# Designing an antibody against a putative pre-16S rRNA nuclease

The site on this putative pre-16S rRNA nuclease from Hyphomicrobiales poses a mixed chemical problem. Its helices and loops expose hydrophobic side chains among several lysines, an aspartate and a histidine. A binder has to cover the greasy patches while offering partners to the polar groups it shields from water.

Target sequence: MAIITIDRVISHLLSKQTIAGLDLGTKTIGIAISDISLTFSNPRPVIQRKKFTLDALKLIKIFDHENVGVAIIGLPINMDGSNGPRVQATRTFVSNIAMYTKIPFIFWDERLSTIAAQRHLLEIDVSRIKRENRIDSAAAAFILQGALDRIQILRQNHTEG

Starting antibody Fv: VH: EVQLVQSGAEVKKPGSSVKVSCKASGGDTSIGGLNWVRQAPGQGLEWMGGIFSSEGTTNYAQKFQGRVTITADESTSTAYMELSSLRSEDTAVYFCARGTQSNPFNLGIWGQGTMVTVSS VL: QSVLTQPPSASGTPGLRVTISCSGSSSDIEDVIINWYQHLPGTAPKLLIHSDDRRPSGVPDRFSGSKSGTSASLAISGLQSEDEADYYCAAFDVDLDALVFGGGTKLTVL

A model of the two together, with the target as the first chain:
């Protein structure tokens, strides 16, 4: 399975493919999907985690249904550069899913945005949304949007020739 | 697009081995996600196993564990299935089939099949 | 689940609709992905439906898949004589760590 860097994303996408954003939690997987123009992220309902193999099957069904060509997964490195408690779990998840899909993955360093502070605010908003019977993958959407913004910068640099 | 072309029919004696090849051409010729499925006369389709990475990660159906070996050569875009200790019950058409990038079990591309006959 | 159960045969009238069922040995079929294959003897199988309900390019829209509760279904509307074939459901079985095919349904067009 290929783990690639963000600068290689365009070379791995076919026409009309989308990019997925993933937020791997202990109990849920947050999911967001880009538009075809790779401009905006759109959250999808979370996956309630059960066992790894069932979680993987749900993900690859979504990848098929949404025509996903590349997946971005948040890597929760602490602001001081140390590994957060879920970094190894995230790396292990990506390593294990290689049996079930050949879609390339990009680890997205969550320090590249204010996502750590936004996660706190999103947890407050998610609690209110759950009380209203709505569960969104807002953290996954922020992860994906950060990656999409970076891709736009990289595309502008390639077309300056 | 991608085509899978298998080696020709074989007649084998009980106790021997057979090695069937499957070559990918056109389009994306990577070998990962290649599966082997057989059909004995009058029977349904039966999954034997597959190869899921270019480094040789494999998974085999329990029925064939210890008798089947699936390998790949990325330089020639060719996969192989070797079945040992053949019995008359192994008489079947053997297919290779490839999944999609997103799901290796969405078997969208199939080889033409290879008839293997095991008789004394 | 370890077994996908299909009726061994089905029949339909040209122009009408037929359904072929696929059920697991437990209630967990909702948690797995169901694919459907069409197999004409003497040829390679053809992927007809993937991811429960999606048609690959080139498959006519009169073929449809659905999944509900403990079973999955393949429906063929506007039945044609060339639809006479064997039909298989398939799923990856998480307990066996293996791809499993149903026993197959022989469809006759009368």
């Amino acid at each position: 399975m290929a783990i690639i860097t963000i600068d290689r994303v365009i070379s791995h996408l076919l026409s009309k493919q989308t990019i997925a954003g993933l937020d791997l939690g202990t109990k849920t997987i947050g999911i967001a999907i880009s538009d075809i123009s790779l401009t905006f992220s759109n959250p999808r309902p979370v996956i309630q985690r059960k066992k790894f193999t069932l979680d993987a099957l749900k993900l690859i069904k979504i990848f098929d249904h949404e025509n996903v060509g590349v997946a971005i997964i948040g890597l929760p490195i602490n602001m001081d550069g140390s590994n957060g408690p879920r970094v190894q779990a995230t790396r292990t998840f990506v390593s294990n899913i290689a049996m079930y899909t050949k879609i390339p993955f990009i680890f997205w360093d969550e320090r590249l945005s204010t996502i750590a502070a936004q996660r706190h605010l999103l947890e407050i908003d998610v609690s209110r949304i759950k009380r209203e019977n709505r569960i969104d993958s807002a953290a996954a959407a922020f992860i994906l949007q950060g990656a999409l913004d970076r891709i736009q910068i990289l595309r502008q640099n390639h077309t300056e020739g | 697009e991608v085509q899978l072309v298998q080696s020709g029919a074989e007649v084998k004696k009980p106790g021997s081995s057979v090695k069937v090849s499957c070559k990918a051409s056109g389009g994306d010729t990577s070998i990962g996600g290649l599966n082997w499925v057989r059909q004995a006369p009058g029977q349904g389709l039966e999954w034997m196993g597959g190869i899921f990475s270019s480094e040789g990660t494999t998974n085999y159906a329990q029925k064939f564990q210890g008798r089947v070996t699936i390998t790949a050569d990325e330089s020639t875009s060719t996969a192989y299935m070797e079945l040992s200790s053949l019995r008359s019950e192994d008489t079947a058409v053997y297919f290779c089939a490839r999944g999609t990038q997103s799901n290796p079990f969405n078997l969208g591309i199939w080889g033409q099949g290879t008839m293997v006959t095991v008789s004394s | 689940q370890s077994v996908l159960t299909q009726p061994p045969s089905a029949s339909g009238t040209p122009g009408l609709r037929v359904t072929i069922s696929c059920s697991g040995s437990s209630s967990d079929i909702e948690d797995v992905i169901i694919n459907w294959y069409q197999h004409l003897p003497g040829t390679a199988p053809k992927l007809l439906i993937h991811s429960d309900d999606r048609r690959p390019s080139g498959v006519p829209d009169r073929f449809s898949g659905s999944k509900s509760g403990t079973s999955a279904s393949l429906a063929i509307s506007g039945l044609q004589s060339e639809d006479e074939a064997d039909y298989y459901c398939a799923a990856f079985d998480v307990d066996l760590d293996a791809l499993v095919f149903g026993g197959g349904t022989k469809l006759t067009v009368l």

HC and LC denote the antibody's heavy and light chains, and numbering runs sequentially along each chain. Nothing here is measured: a model predicts each structure, and every outcome rests on its score for the interface. Each trial alters the parent sequence, meaning the best design so far.

1. What happens with HC Q101P/S102V and LC I33V? Prediction: The modelled interface improves, and this becomes the parent sequence. In CDR-H3, HC V102 trades serine's hydrogen bond to target D64 for packing against target F63 and D64, still touching I103. HC P101 gives up glutamine's packing but keeps its backbone hydrogen bonds. In CDR-L1, LC V33 retains target L57 and K61 while losing I60. Valine plausibly suits the partly hydrophobic surface facing HC 102, although no substitution is tested alone.

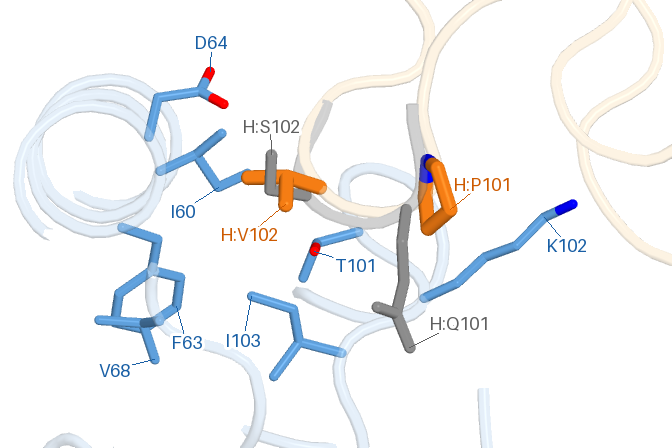
HC Q101P/S102V beside target F63, D64, T101, K102 and I103, with old side chains gray, new ones orange and target residues blue. Here and below, any dashes link polar atoms that lie close in one sampled model; the text goes by what most predictions agree on, which may be fewer bonds.

2. How does LC R54L fare? Prediction: It is a better predicted binder and is carried forward. The CDR-L2 arginine hydrogen-bonds to target H65 and rests against it, whereas leucine lies against both D64 and H65. LC S51 also loses a backbone hydrogen bond to that histidine, which suggests that compact nonpolar cover is worth more here than the lost bonds.

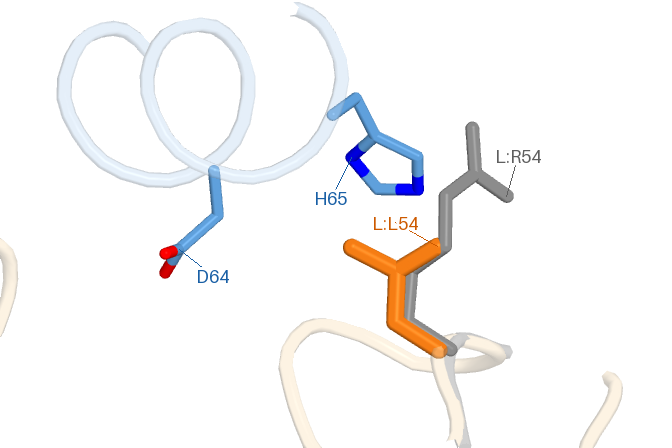
LC R54L beside target D64 and H65.

3. What comes of HC G32Y with LC P56S/V94A? Prediction: The combination is predicted to be harmless but brings no gain, so the parent sequence stays. HC 32 loses its backbone hydrogen bond to target K102, while HC F52 gains one, perhaps in compensation. LC 56 has no lasting contact either way. In CDR-L3, LC A94 touches target T53 and L54 as valine does.

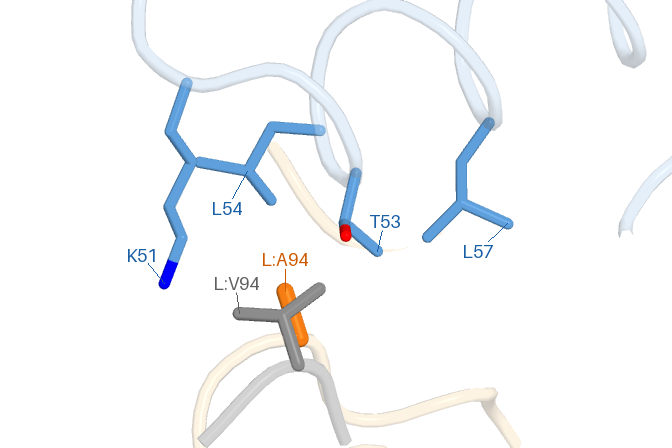
LC V94A near target K51, T53, L54 and L57.

4. What about HC S30Y/T57Y with LC D31R? Prediction: The variant is far inferior by the score and is dropped. In the parent sequence, LC D31 forms salt bridges with target K50 and K58, while HC S30 and T57 only graze target K102 and M99, respectively. The variant cannot be placed reliably, so its contacts are unknown. Repulsion between arginine and the lysines is a reasonable guess, but the tyrosines may contribute.

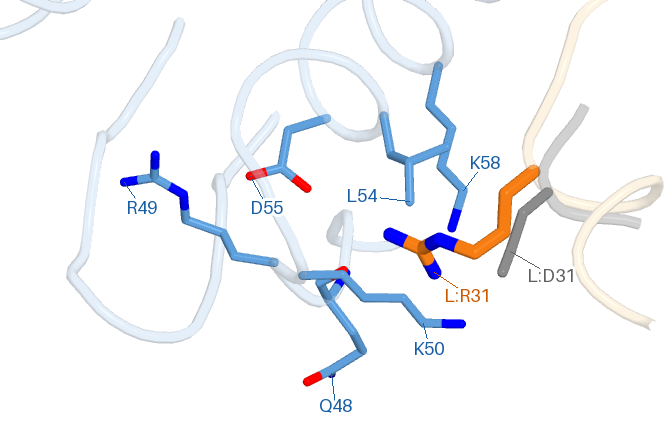
LC D31R, overlaid on the parent sequence's pose, near target K50, D55 and K58.

5. What is the effect of LC D53E/L54F? Prediction: The pair is predicted to impair binding severely and is not kept. The longer glutamate at LC 53 loses aspartate's hydrogen bond to target H65. Phenylalanine at LC 54 still meets that histidine but lacks leucine's contact with target D64. This stretch of CDR-L2 seems sensitive to side-chain length and shape.

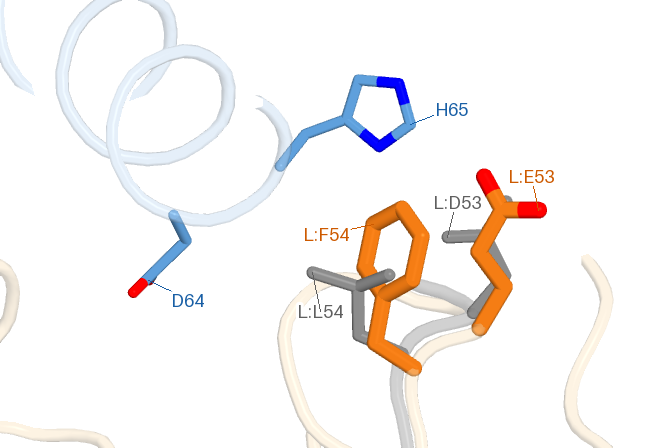
LC D53E/L54F beside target D64 and H65.

6. How does HC S30Y with LC D52N compare? Prediction: The modelled interface deteriorates sharply, and the parent sequence stands. LC D52 packs against target K61 and forms a salt bridge with it, whereas neutral asparagine hardly reaches it. HC Y30 settles against target K102, and HC G32 loses its backbone bond there. The missing salt bridge is a likely cause, though HC S30Y, also present in trial 4, cannot be cleared.

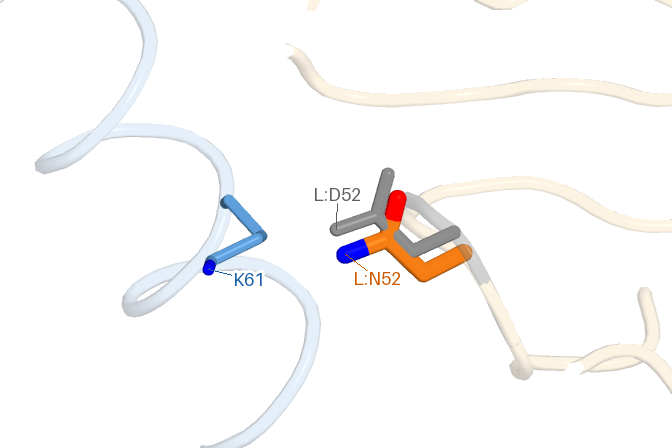
LC D52N beside target K61.

7. What follows from HC N103I with LC S51Q? Prediction: This is a much poorer predicted binder, and it is set aside. Beforehand, HC N103 lies against target I60 and LC S51 hydrogen-bonds to target D64. Afterwards the model finds no dependable arrangement. Glutamine may be too long for serine's place, but there are no new contacts to confirm this.

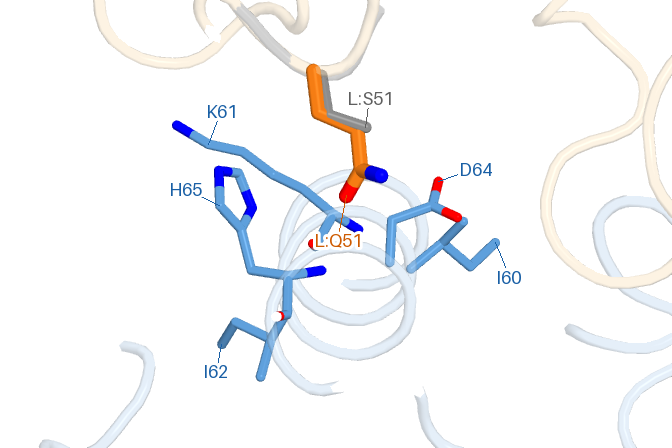
LC S51Q, overlaid on the parent sequence's pose, near target K61, D64 and H65.

8. What does HC F52Y with LC D53E do? Prediction: It is predicted to be harmful, so neither substitution stays. Either ring at HC 52 in CDR-H2 only brushes the target. LC E53 touches target H65 without aspartate's hydrogen bond, although LC S51 regains a backbone bond to the histidine. Together with trial 5, this suggests that the shorter acid has the better geometry.

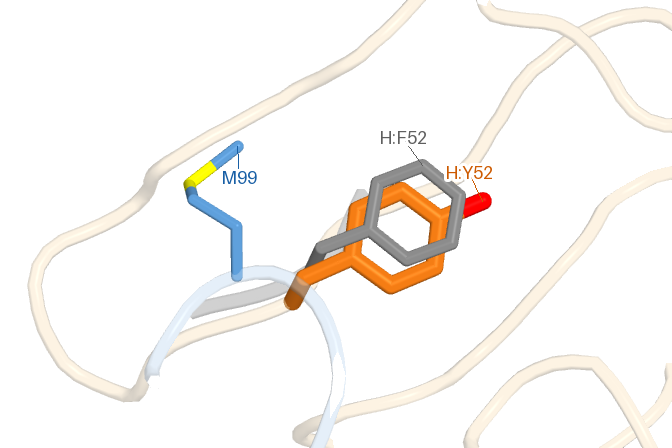
HC F52Y near target M99.

9. How does HC P104N with LC V94A fare? Prediction: The pair is predicted to improve binding and gives the new parent sequence. HC P104 simply rests on target Y100. Asparagine keeps that contact and adds hydrogen bonds to target K102 and the backbones of M99 and Y100. LC A94 gains a backbone bond to target K51, and HC F52 and N59 close onto target M99. Since LC V94A belongs to the neutral combination in trial 3, the asparagine, which has hydrogen-bond donors that proline lacks, is the likelier contributor, but it is not isolated.

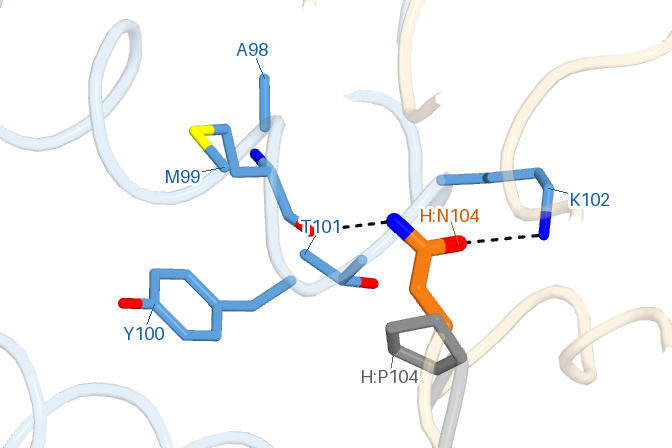
HC P104N beside target M99, Y100 and K102.

10. What happens with LC D97P? Prediction: The score is essentially unchanged, and the parent sequence is retained. This CDR-L3 aspartate only skims target Y100, and proline makes no persistent contact, so there appears to be little to lose.

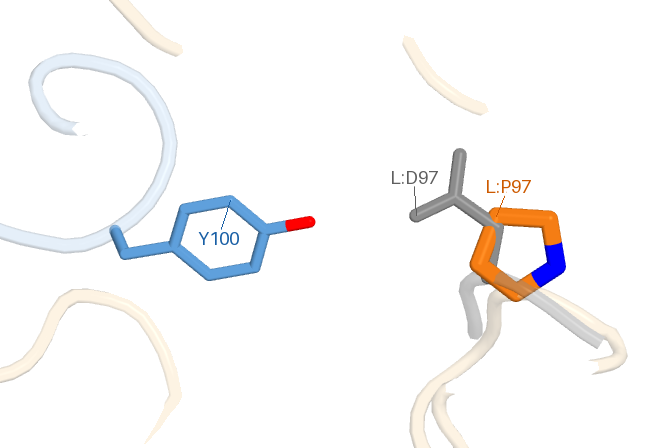
LC D97P near target Y100.

11. What comes of HC T57Y/N103Y/N106S? Prediction: The variant is a comparable predicted binder and is not adopted. HC Y103 reaches target L57 and Y100 as well as I60, while HC S106 loses asparagine's hydrogen bond to target D64. LC H50 picks up a bond to that aspartate, and HC 57 remains out of steady contact. Gains and losses may cancel.

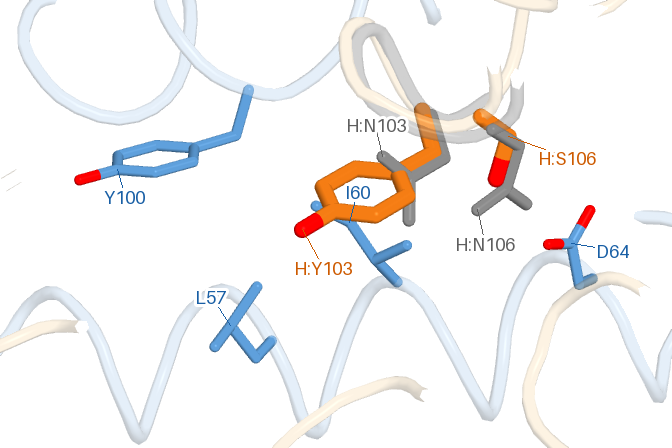
HC N103Y/N106S near target L57, I60, D64 and Y100.

12. What is the effect of LC A94P? Prediction: It is predicted to be harmless, with no advantage, so alanine stays. Proline preserves both the backbone hydrogen bond to target K51 and the packing against T53 and L54. Either compact residue seems to fit.

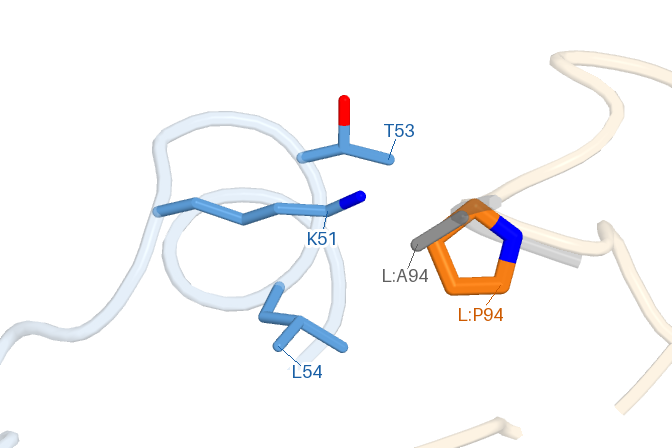
LC A94P beside target K51, T53 and L54.

13. How does LC D31N/S51F compare? Prediction: It is greatly inferior by the score and is discarded. LC N31 loses the salt bridge to target K50, and LC F51 replaces a hydrogen bond to target D64 with nonpolar contact. HC N106 loses its bond to that aspartate too. Covering a carboxylate while removing its partners is usually costly, so both substitutions could be at fault.

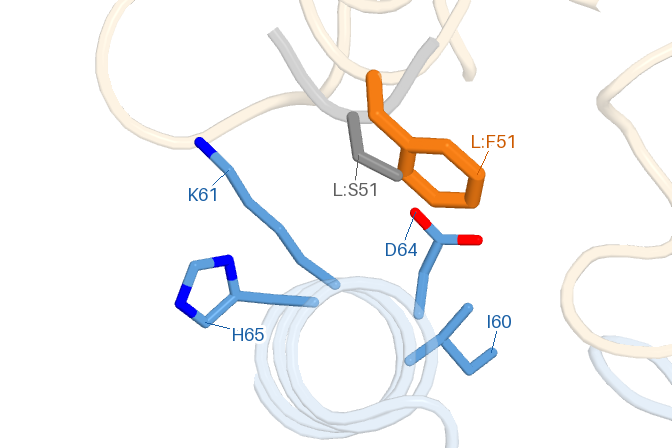
LC S51F near target I60, K61, D64 and H65.

14. What about HC V102L with LC A94L/D95Q? Prediction: The modelled interface deteriorates, leaving the parent sequence in place. HC L102 keeps valine's contacts. LC L94 still meets target T53 and L54 but loses the backbone bond to K51, and LC Q95 forfeits the salt bridge to the same lysine. Releasing target K51 is the most evident explanation, though the bulkier leucines may also matter.

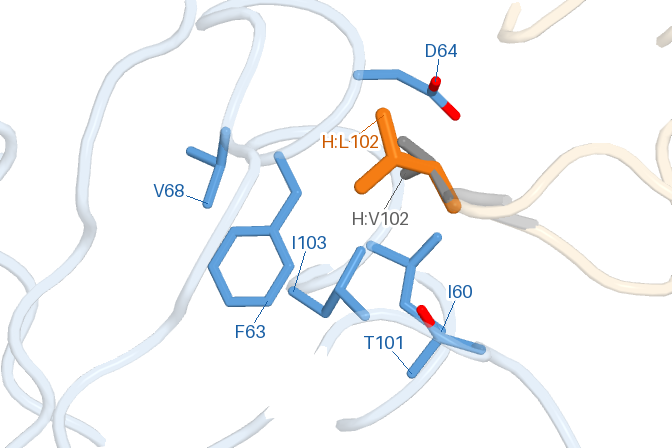
HC V102L beside target F63, D64, T101 and I103.

The best design overall comes from trial 9 and carries HC Q101P/S102V/P104N and LC I33V/R54L/V94A. It is a far better predicted binder than the starting antibody, and its interface is modelled with confidence.

Final sequence: VH: EVQLVQSGAEVKKPGSSVKVSCKASGGDTSIGGLNWVRQAPGQGLEWMGGIFSSEGTTNYAQKFQGRVTITADESTSTAYMELSSLRSEDTAVYFCARGTPVNNFNLGIWGQGTMVTVSS VL: QSVLTQPPSASGTPGLRVTISCSGSSSDIEDVVINWYQHLPGTAPKLLIHSDDLRPSGVPDRFSGSKSGTSASLAISGLQSEDEADYYCAAFDADLDALVFGGGTKLTVL

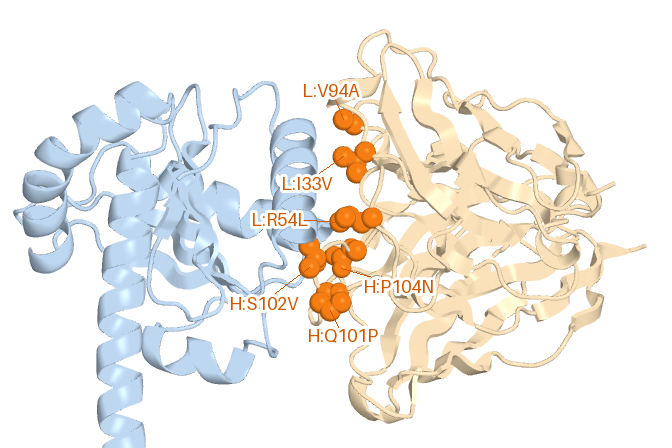
The whole final complex, with the target pale blue, the antibody pale orange and side chains that differ from the start as orange spheres.

What does this target want from a binder? In CDR-H3, the predictions favor hydrogen bonds along target M99 to I103, with proline at HC 101 and asparagine at HC 104. They also favor modest nonpolar side chains: valine at HC 102 against target F63 and I103, valine at LC 33 against target L57, leucine at LC 54 over target D64 and H65, and alanine or proline at LC 94 against target T53 and L54.

Around these, the favored designs pair LC D31, D52 and D95 with target K50, K61 and K51, respectively. They keep short hydrogen-bonding side chains at LC S51 for target D64 and at LC D53 for target H65. The changes to avoid are neutralizing or reversing the lysine-facing acids and enlarging LC 51, 53 or the leucine at 54, bearing in mind that each of these warnings comes from substitutions tried in combination.